Mutating an antibody Fv against ribosomal protein eL24

The target is large ribosomal subunit protein eL24 from Methanopyrus kandleri: MPDVRRCDFCGRIIEPGTGKMFVKNDGTILWFCSSKCERNMLKLGRDPKKVRWTEKHREFMAEQRGEL

The starting Fv, numbered sequentially along each chain: VH: QVQLVESGGGVVRPGRSLRLSCAASGFTFSSYDMNWVRQAPGKGLEWVAYIAYSGDLKYYRDSVKGRFTISRDDSKNTLYLQMNSLRTEDTAVYYCARETTLDFGGGFLVYMIDVWGLGTTVTVSS VL: DIVMTQSPLSLSVTPGEPASISCRSSQSLVNFYGQNLLDWYLQKPGHSPQLLIYLVSNRVSGVPDRFSGSGSGTEYTLKISRVEAEDVGVYYCMQNLDDQSTFGQGTKLEIK

This is the structural model for those sequences.
């Protein structure tokens, strides 16, 4: 339970000892599974829920259809 | 002191290959995303390719996709552009360019191309 | 592709007079966080490009305050309040919203 780390953009589980970390000014830590997720969130400023290949999009769409 | 120096340009016939190099100094090369930007004679700037600092993400302009390969060797502080199947329309000065991040405060980040190399000239003619 | 269109493509200005360069994008450059991802570059004759302004209106250190940027959405403007001889060159806008960055065609600034 306490050790599961998920990508802050796509929502996939990041295996222990892997991933990319970014520390915001306020000390908040973001974790990314790849440079693609990092660029989408930090550089391009995309909304994960609107990006079709993310777990967050799949969860969002399932909620809209009443499946969760 | 931050410096980017391109090399490997030359005159070649269409269909041939060239490999451009960009030597980086004065900064931690392995921490920066990198780009190639070109400029045809008498024309404007045209972005060509991008590579993430980790090397696991690459983007290309459509007109070079499948022909050009961007790569990096962090142990040599060097960015590369392998250009295959060259065409006359690839004739340009090629610039190596560094992307940087500025933490501007207020909880947002800014990305920009802040350092440009001197350029190396590629001429593709029959 | 996001198309960036500059106007004018060329202008000739008497020293001390103002100049204004427009940049229009084929789609909004506003990201999810409300940032407008538009930068301005200058290429002086015989030199590599240099960054002037990032994120619409922020001047790079060393850029004089006679340069100012504004705009949002699909329309952006670079203004020079009083043109000097050192301002000669080609000005480019560039978008950073897409995976593939694109530049405008460039605006050549000359002194009369």
């Amino acid at each position: 339970m306490p050790d599961v780390r998920r990508c802050d953009f796509c929502g996939r589980i990041i295996e222990p000892g892997t991933g990319k970390m970014f520390v915001k000014n306020d000390g908040t830590i973001l974790w990314f599974c790849s440079s693609k997720c990092e660029r989408n969130m930090l550089k391009l400023g995309r909304d994960p829920k609107k990006v079709r290949w993310t777990e967050k999009h799949r969860e969002f769409m399932a909620e809209q259809r009443g499946e969760l | 002191q931050v410096q980017l120096v391109e090399s490997g340009g030359g005159v070649v016939r269409p269909g041939r290959s060239l490999r451009l190099s960009c030597a980086a100094s004065g900064f931690t090369f392995s921490s920066y995303d990198m780009n190639w930007v070109r400029q045809a004679p008498g024309k404007g700037l045209e972005w060509v390719a991008y590579i993430a600092y980790s090397g696991d993400l690459k983007y290309y302009r459509d007109s070079v996709k499948g022909r050009f390969t961007i790569s990096r060797d962090d142990s040599k502080n060097t960015l590369y552009l392998q250009m295959n199947s060259l065409r006359t329309e690839d004739t340009a000065v090629y610039y190596c360019a560094r992307e940087t991040t500025l933490d501007f405060g207020g909880g947002f980040l800014v990305y920009m191309i802040d350092v440009w190399g001197l350029g190396t000239t590629v001429t593709v003619s029959s | 592709d996001i198309v960036m269109t500059q106007s004018p493509l060329s202008l000739s200005v008497t020293p001390g007079e103002p100049a204004s360069i427009s940049c229009r994008s084929s789609q909004s450059l506003v990201n999810f966080y409300g940032q407008n991802l538009l930068d301005w570059y200058l290429q002086k004759p015989g030199h590599s490009p240099q960054l002037l302004i990032y994120l619409v209106s922020n001047r790079v250190s060393g850029v004089p305050d006679r340069f100012s940027g504004s705009g949002s959405g699909t329309e952006y403007t670079l203004k020079i309040s009083r043109v000097e001889a050192e301002d000669v060159g080609v000005y480019y806008c560039m978008q950073n919203l897409d995976d593939q960055s694109t530049f405008g065609q460039g605006t050549k600034l000359e002194i009369k």

Every structure and effect on binding described here comes from calculation, not from experiment.

What does VH D56G do, removing an aspartate that hydrogen-bonds to the side chain and backbone of target Ser35?

Prediction: Binding is about unchanged, and the starting design remains the parent. Glycine makes no lasting contact, so those hydrogen bonds appear dispensable.

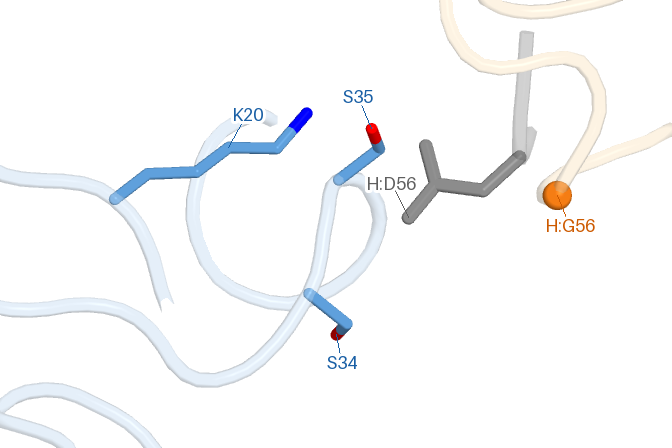
VH D56G near target Lys20, Ser34 and Ser35, with the old side chain gray, the new one orange and target residues blue. Here and below, any dashes link polar atoms that lie close in one sampled model; the text goes by what most predictions agree on, which may be fewer bonds.

VH Ser54 hydrogen-bonds to target Lys20 and Ser35. How does S54D fare?

Prediction: The calculation disfavors it. The candidate cannot be placed reliably on the target, leaving the cause unclear.

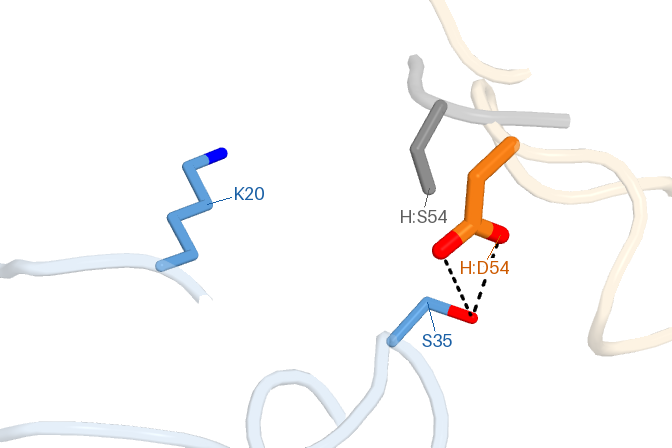
VH S54D beside target Lys20 and Ser35.

What about VL D98N, which neutralizes an aspartate salt-bridged to target Arg46?

Prediction: The mutation is neutral and is not kept. Asparagine only grazes target Arg39, Leu44 and Arg46, suggesting that the bridge contributes little.

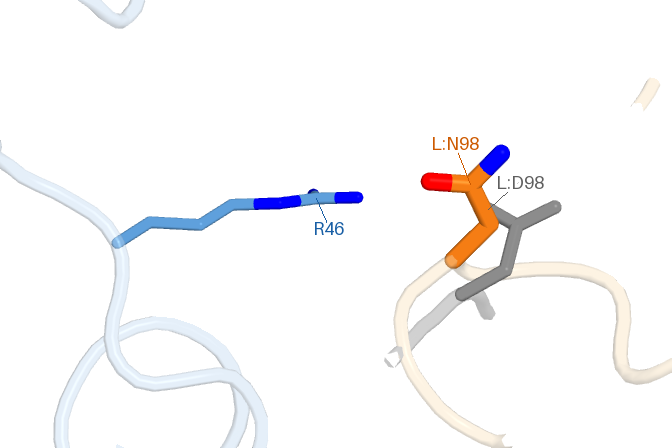
VL D98N beside target Arg46.

VH Tyr111 rests against target Lys43. What happens when Y111D swaps its ring for an acid?

Prediction: The candidate is level with the parent by the score, and the parent stays. Its pose is too uncertain to show whether a salt bridge forms.

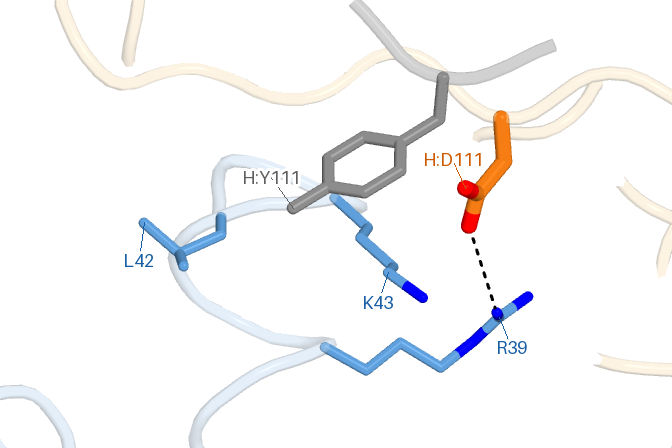
VH Y111D near target Arg39, Leu42 and Lys43.

VL Asp99 also forms a salt bridge with target Arg46. What is the effect of D99L?

Prediction: Computed binding is reduced. No dependable pose emerges, but a nonpolar side chain may be a poor neighbor for this charged patch.

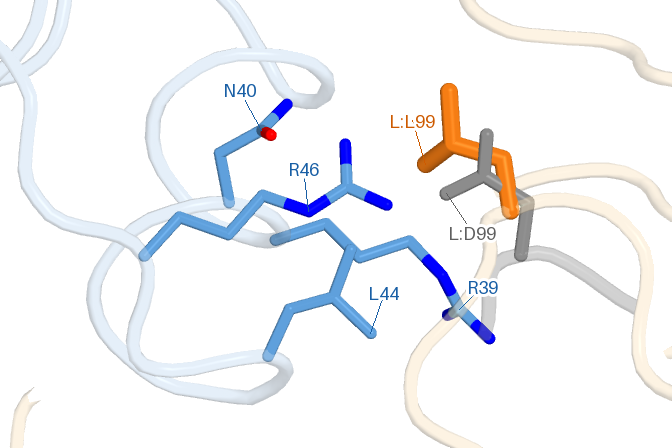
VL D99L near target Arg39, Asn40, Leu44 and Arg46.

How do VH L57E and VL N31L do together? The original leucine lies against target Ser35, Lys36 and Arg39, and the asparagine against target Gly45.

Prediction: The pair is deleterious. With two changes and an unreliable pose, neither can be singled out.

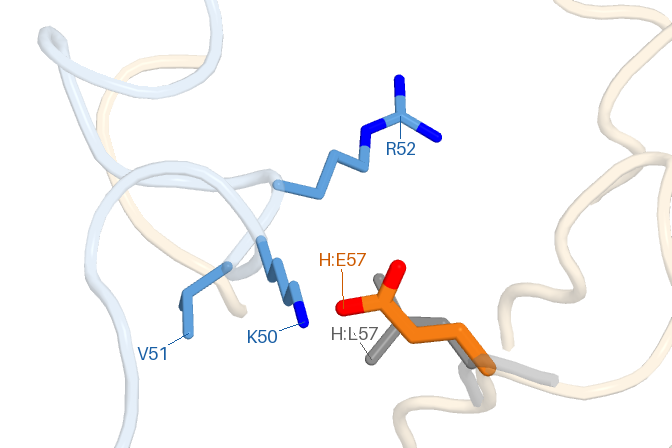
VH L57E near target Lys50, Val51 and Arg52, with the parent overlaid on the new pose.

VH Asp103 just brushes target Asn25. What does the larger side chain of D103Y do?

Prediction: The calculation has no real preference, so the parent stands. Tyrosine reaches target Lys24 and Asn25, but this added contact apparently counts for little.

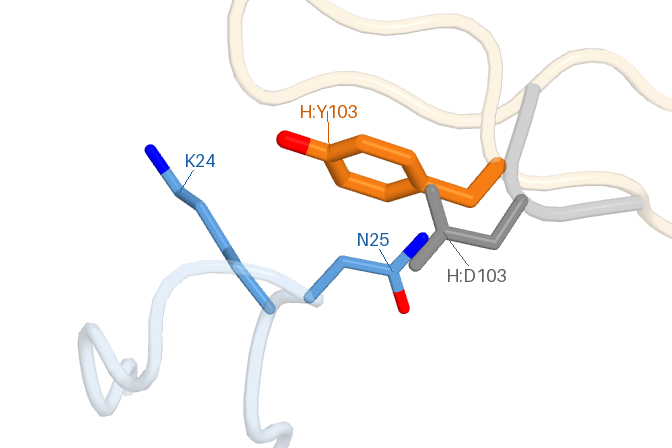
VH D103Y beside target Lys24 and Asn25.

What if VL Asp99, the partner of target Arg46, becomes an amide through D99Q?

Prediction: Expected binding is essentially unchanged, and the mutation is set aside. Glutamine lies against target Arg39 and hydrogen-bonds to it. Set beside the leucine result, this suggests that polarity matters more here than charge.

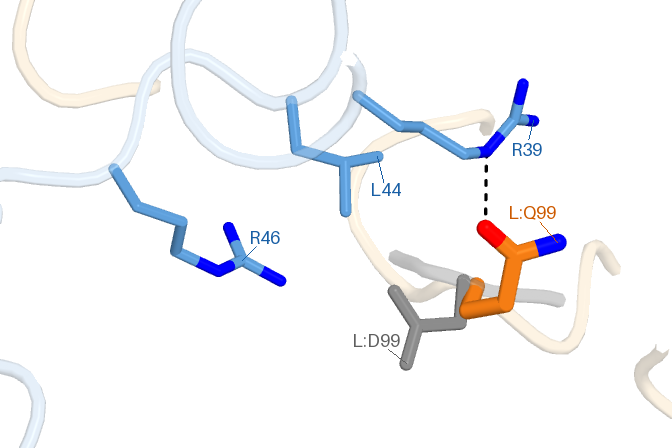
VL D99Q near target Arg39, Leu44 and Arg46.

VL Asn31 touches target Gly45. How does N31P compare with the parent?

Prediction: It is inferior by the score. The model finds no trustworthy pose. Proline restricts the backbone and lacks asparagine's hydrogen-bonding side chain, either of which could unsettle CDR-L1.

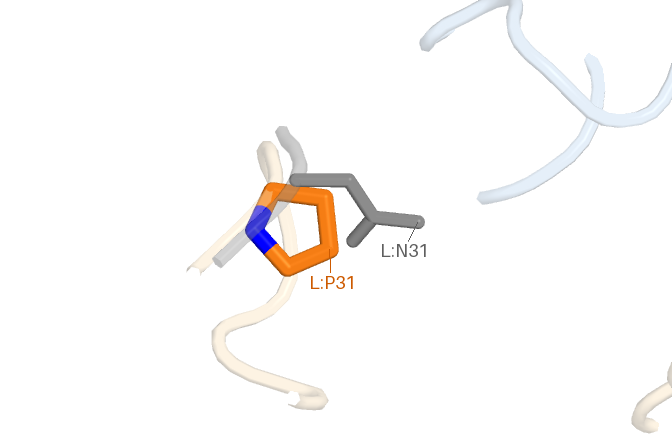
VL N31P with the parent overlaid on the new pose and no target residue near enough to draw.

VL Phe32 leans on target Arg46 and Asp47 and shares a backbone hydrogen bond with target Gly45. What does F32D do?

Prediction: The candidate is expected to bind more tightly and becomes the parent. Aspartate keeps those contacts, adding a hydrogen bond to the backbone of target Asp47 and a salt bridge with target Lys50. This polar loop probably accommodates a small acid better than a bulky ring.

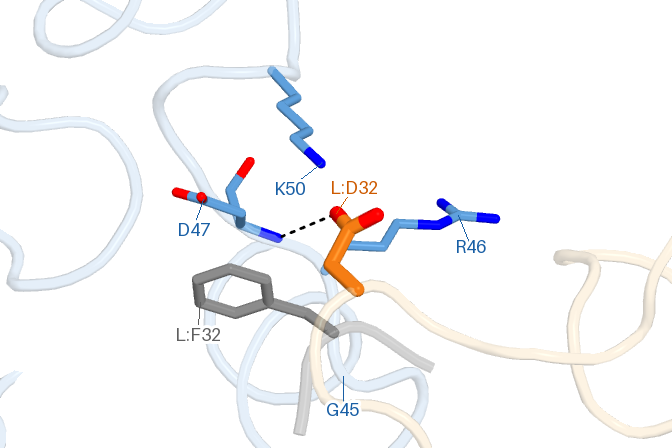
VL F32D among target Gly45, Arg46, Asp47 and Lys50.

What comes of pairing VH S54Q with VL D98Q? The serine hydrogen-bonds to target Lys20 and Ser35, while the aspartate now only skims target Leu44 and Arg46.

Prediction: The pair is probably deleterious and is dropped. VH Gln54 bonds to target Ser35 alone, and VL Gln98 has no stable partner. Together with VH S54D, this hints at a preference for the small serine, though the two mutations are not separated.

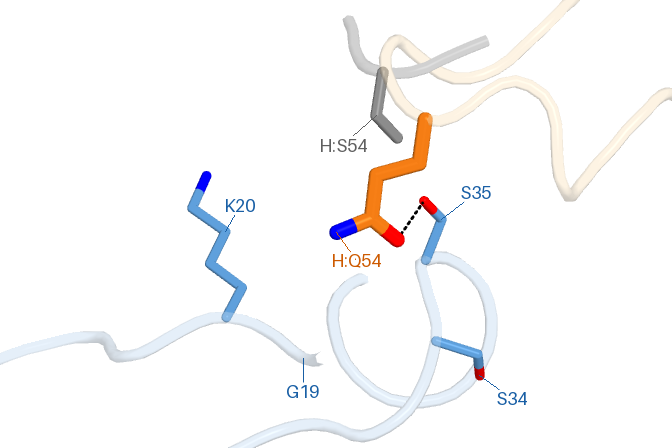
VH S54Q near target Gly19, Lys20, Ser34 and Ser35.

VH Gly107, in CDR-H3, makes glancing contact with target Lys24 and Leu42. What happens with G107I?

Prediction: The calculation favors it, and it is carried forward. The backbones of VH Ile107 and VH Gly106 both hydrogen-bond to target Lys24. A branched residue is less flexible than glycine and may hold the loop in a suitable shape.

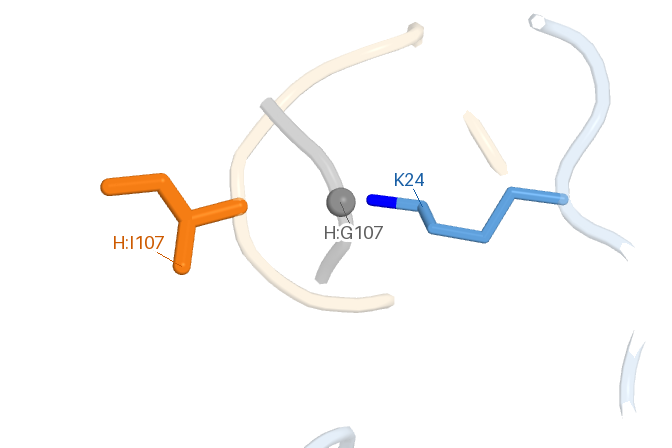
VH G107I beside target Lys24.

VH Leu109 sits against target Phe22 and Leu42, sharing a backbone hydrogen bond with the latter. How does L109R fare?

Prediction: It is neutral, leaving the parent in place. Arginine keeps the same contacts, plausibly helped by its long hydrocarbon stem. The pose shifts, and new CDR-H3 contacts may offset losses such as the bridge from VH Asp33 to target Lys43.

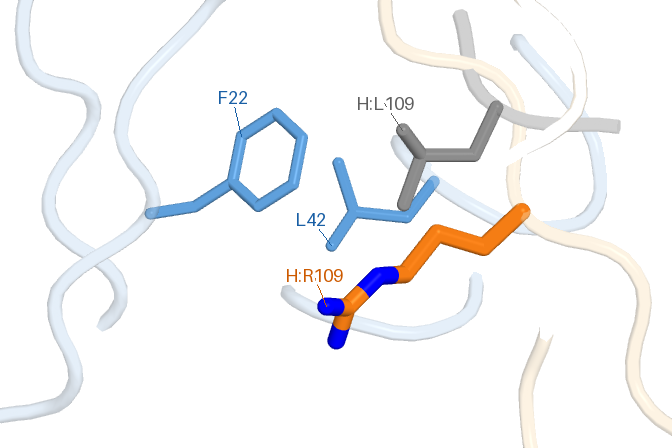
VH L109R beside target Phe22 and Leu42.

What about VH D33Y with VH T101D? The original aspartate forms salt bridges with target Arg39 and Lys43, and the threonine touches that same lysine.

Prediction: This candidate is expected to bind more weakly. In a shifted pose, VH Tyr33 contacts target Arg39 without pairing its charge, while VH Asp101 bridges to target Lys20 but sits near target Glu38. Lost bridges and repulsion between acids could both contribute.

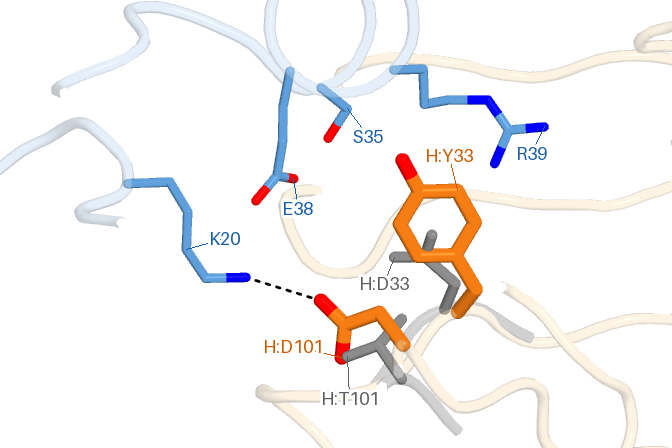
VH D33Y and T101D near target Lys20, Ser35, Glu38 and Arg39, with the parent overlaid on the new pose.

VH Leu57 covers target Ser35, Lys36 and Arg39, and VL Asp99 pairs with target Arg46. What do VH L57N and VL D99L do together?

Prediction: Modelled binding is reduced. The pose moves, with asparagine hydrogen-bonding to the backbone of target Ser35 and Lys36 and the new leucine scarcely reaching target Arg39. VL D99L is disfavored alone in an earlier parent, so it may explain the loss.

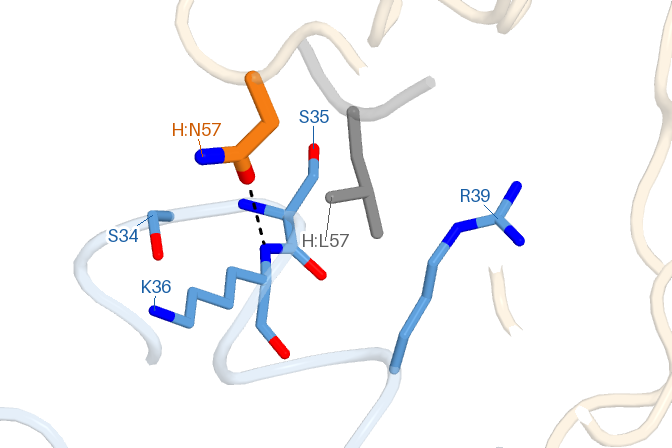
VH L57N near target Ser34, Ser35, Lys36 and Arg39.

What does VH T101Y do, replacing the threonine that touches target Lys43?

Prediction: The candidate roughly ties with the parent and is not adopted. Tyrosine settles against target Phe22, but VH Asp33 and VH Glu99 lose salt bridges, perhaps cancelling the gain.

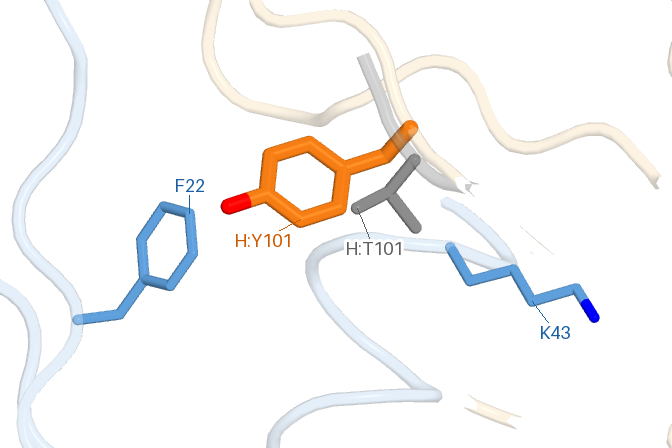
VH T101Y near target Phe22 and Lys43.

How does VH L109R fare alongside VL D32G? The leucine contacts target Phe22 and Leu42, and the aspartate engages target Gly45, Arg46, Asp47 and Lys50.

Prediction: The pair is superior by the score and gives the new parent. VH Arg109 keeps leucine's contacts and adds a salt bridge with target Glu38. VL Gly32 trades aspartate's contacts for a backbone hydrogen bond with target Leu44. In the shifted pose, VL Asn31 and VL Tyr33 bond to the backbone of target Lys43 and Met41, respectively. Since VH L109R alone is neutral, glycine seems to matter, perhaps by letting CDR-L1 reseat, but whether it needs the arginine is untested.

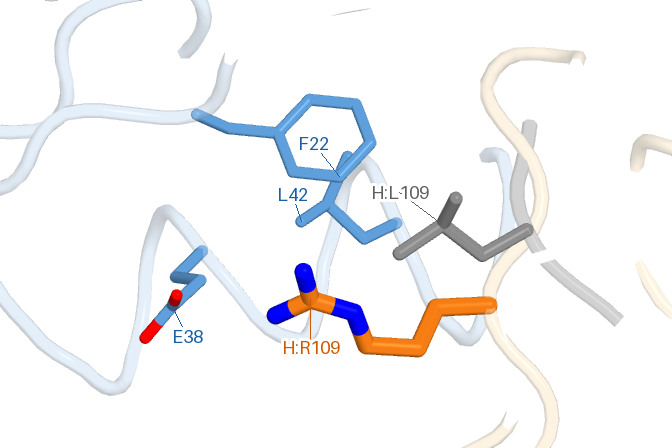
VH L109R among target Phe22, Glu38 and Leu42.

VH Asp103 now lightly touches target Phe22. What is the effect of D103L?

Prediction: Computed binding is about the same, so the parent is retained. Leucine only brushes target Phe22 and Asn25. As with tyrosine, the result suggests a peripheral position.

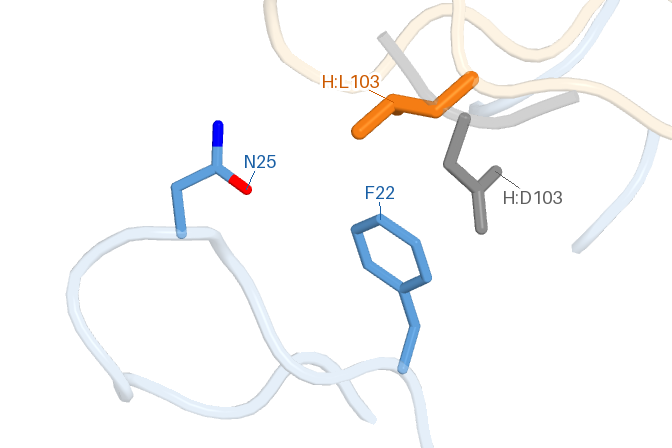
VH D103L near target Phe22 and Asn25.

The best design overall carries VH G107I, VH L109R and VL F32G, and is far superior to the start by the score, with moderate confidence in its modelled interface: VH: QVQLVESGGGVVRPGRSLRLSCAASGFTFSSYDMNWVRQAPGKGLEWVAYIAYSGDLKYYRDSVKGRFTISRDDSKNTLYLQMNSLRTEDTAVYYCARETTLDFGGIFRVYMIDVWGLGTTVTVSS VL: DIVMTQSPLSLSVTPGEPASISCRSSQSLVNGYGQNLLDWYLQKPGHSPQLLIYLVSNRVSGVPDRFSGSGSGTEYTLKISRVEAEDVGVYYCMQNLDDQSTFGQGTKLEIK

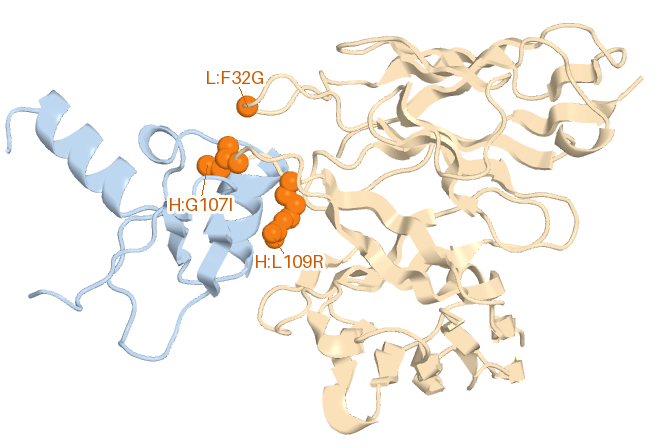
The final complex, with the target pale blue, the binder pale orange and side chains that differ from the start as orange spheres.

The predictions favor a binder that grips the target helix from Ser35 to Leu44 with both polar and nonpolar contacts. Target Arg39 is met by the acids VH Asp33 and Glu99 and by VH Tyr50. The hydroxyl-bearing VH Tyr53 and Ser54 between them hydrogen-bond to target Lys20, Ser35 and Glu38, while VH Leu57 covers target Ser35 and Lys36. VH Phe108 and Tyr111, with VL Leu37 and Asn96, surround target Lys43.

In CDR-H3, the calculation prefers branched, nonpolar VH Ile107, which ends up against target Leu30 and Met41. It favors the long, positive VH Arg109 when accompanied by VL Gly32, a position where both smaller residues do better than phenylalanine and where CDR-L1 bonds to the target's backbone.

The predictions argue against proline at VL 31, leucine in place of a polar residue at VL 99, and aspartate at VH 54. Changes at VH 33 and VH 57 deserve caution, though they are tested only in pairs, and larger side chains at VH 103 or tyrosine at VH 101 bring no predicted gain.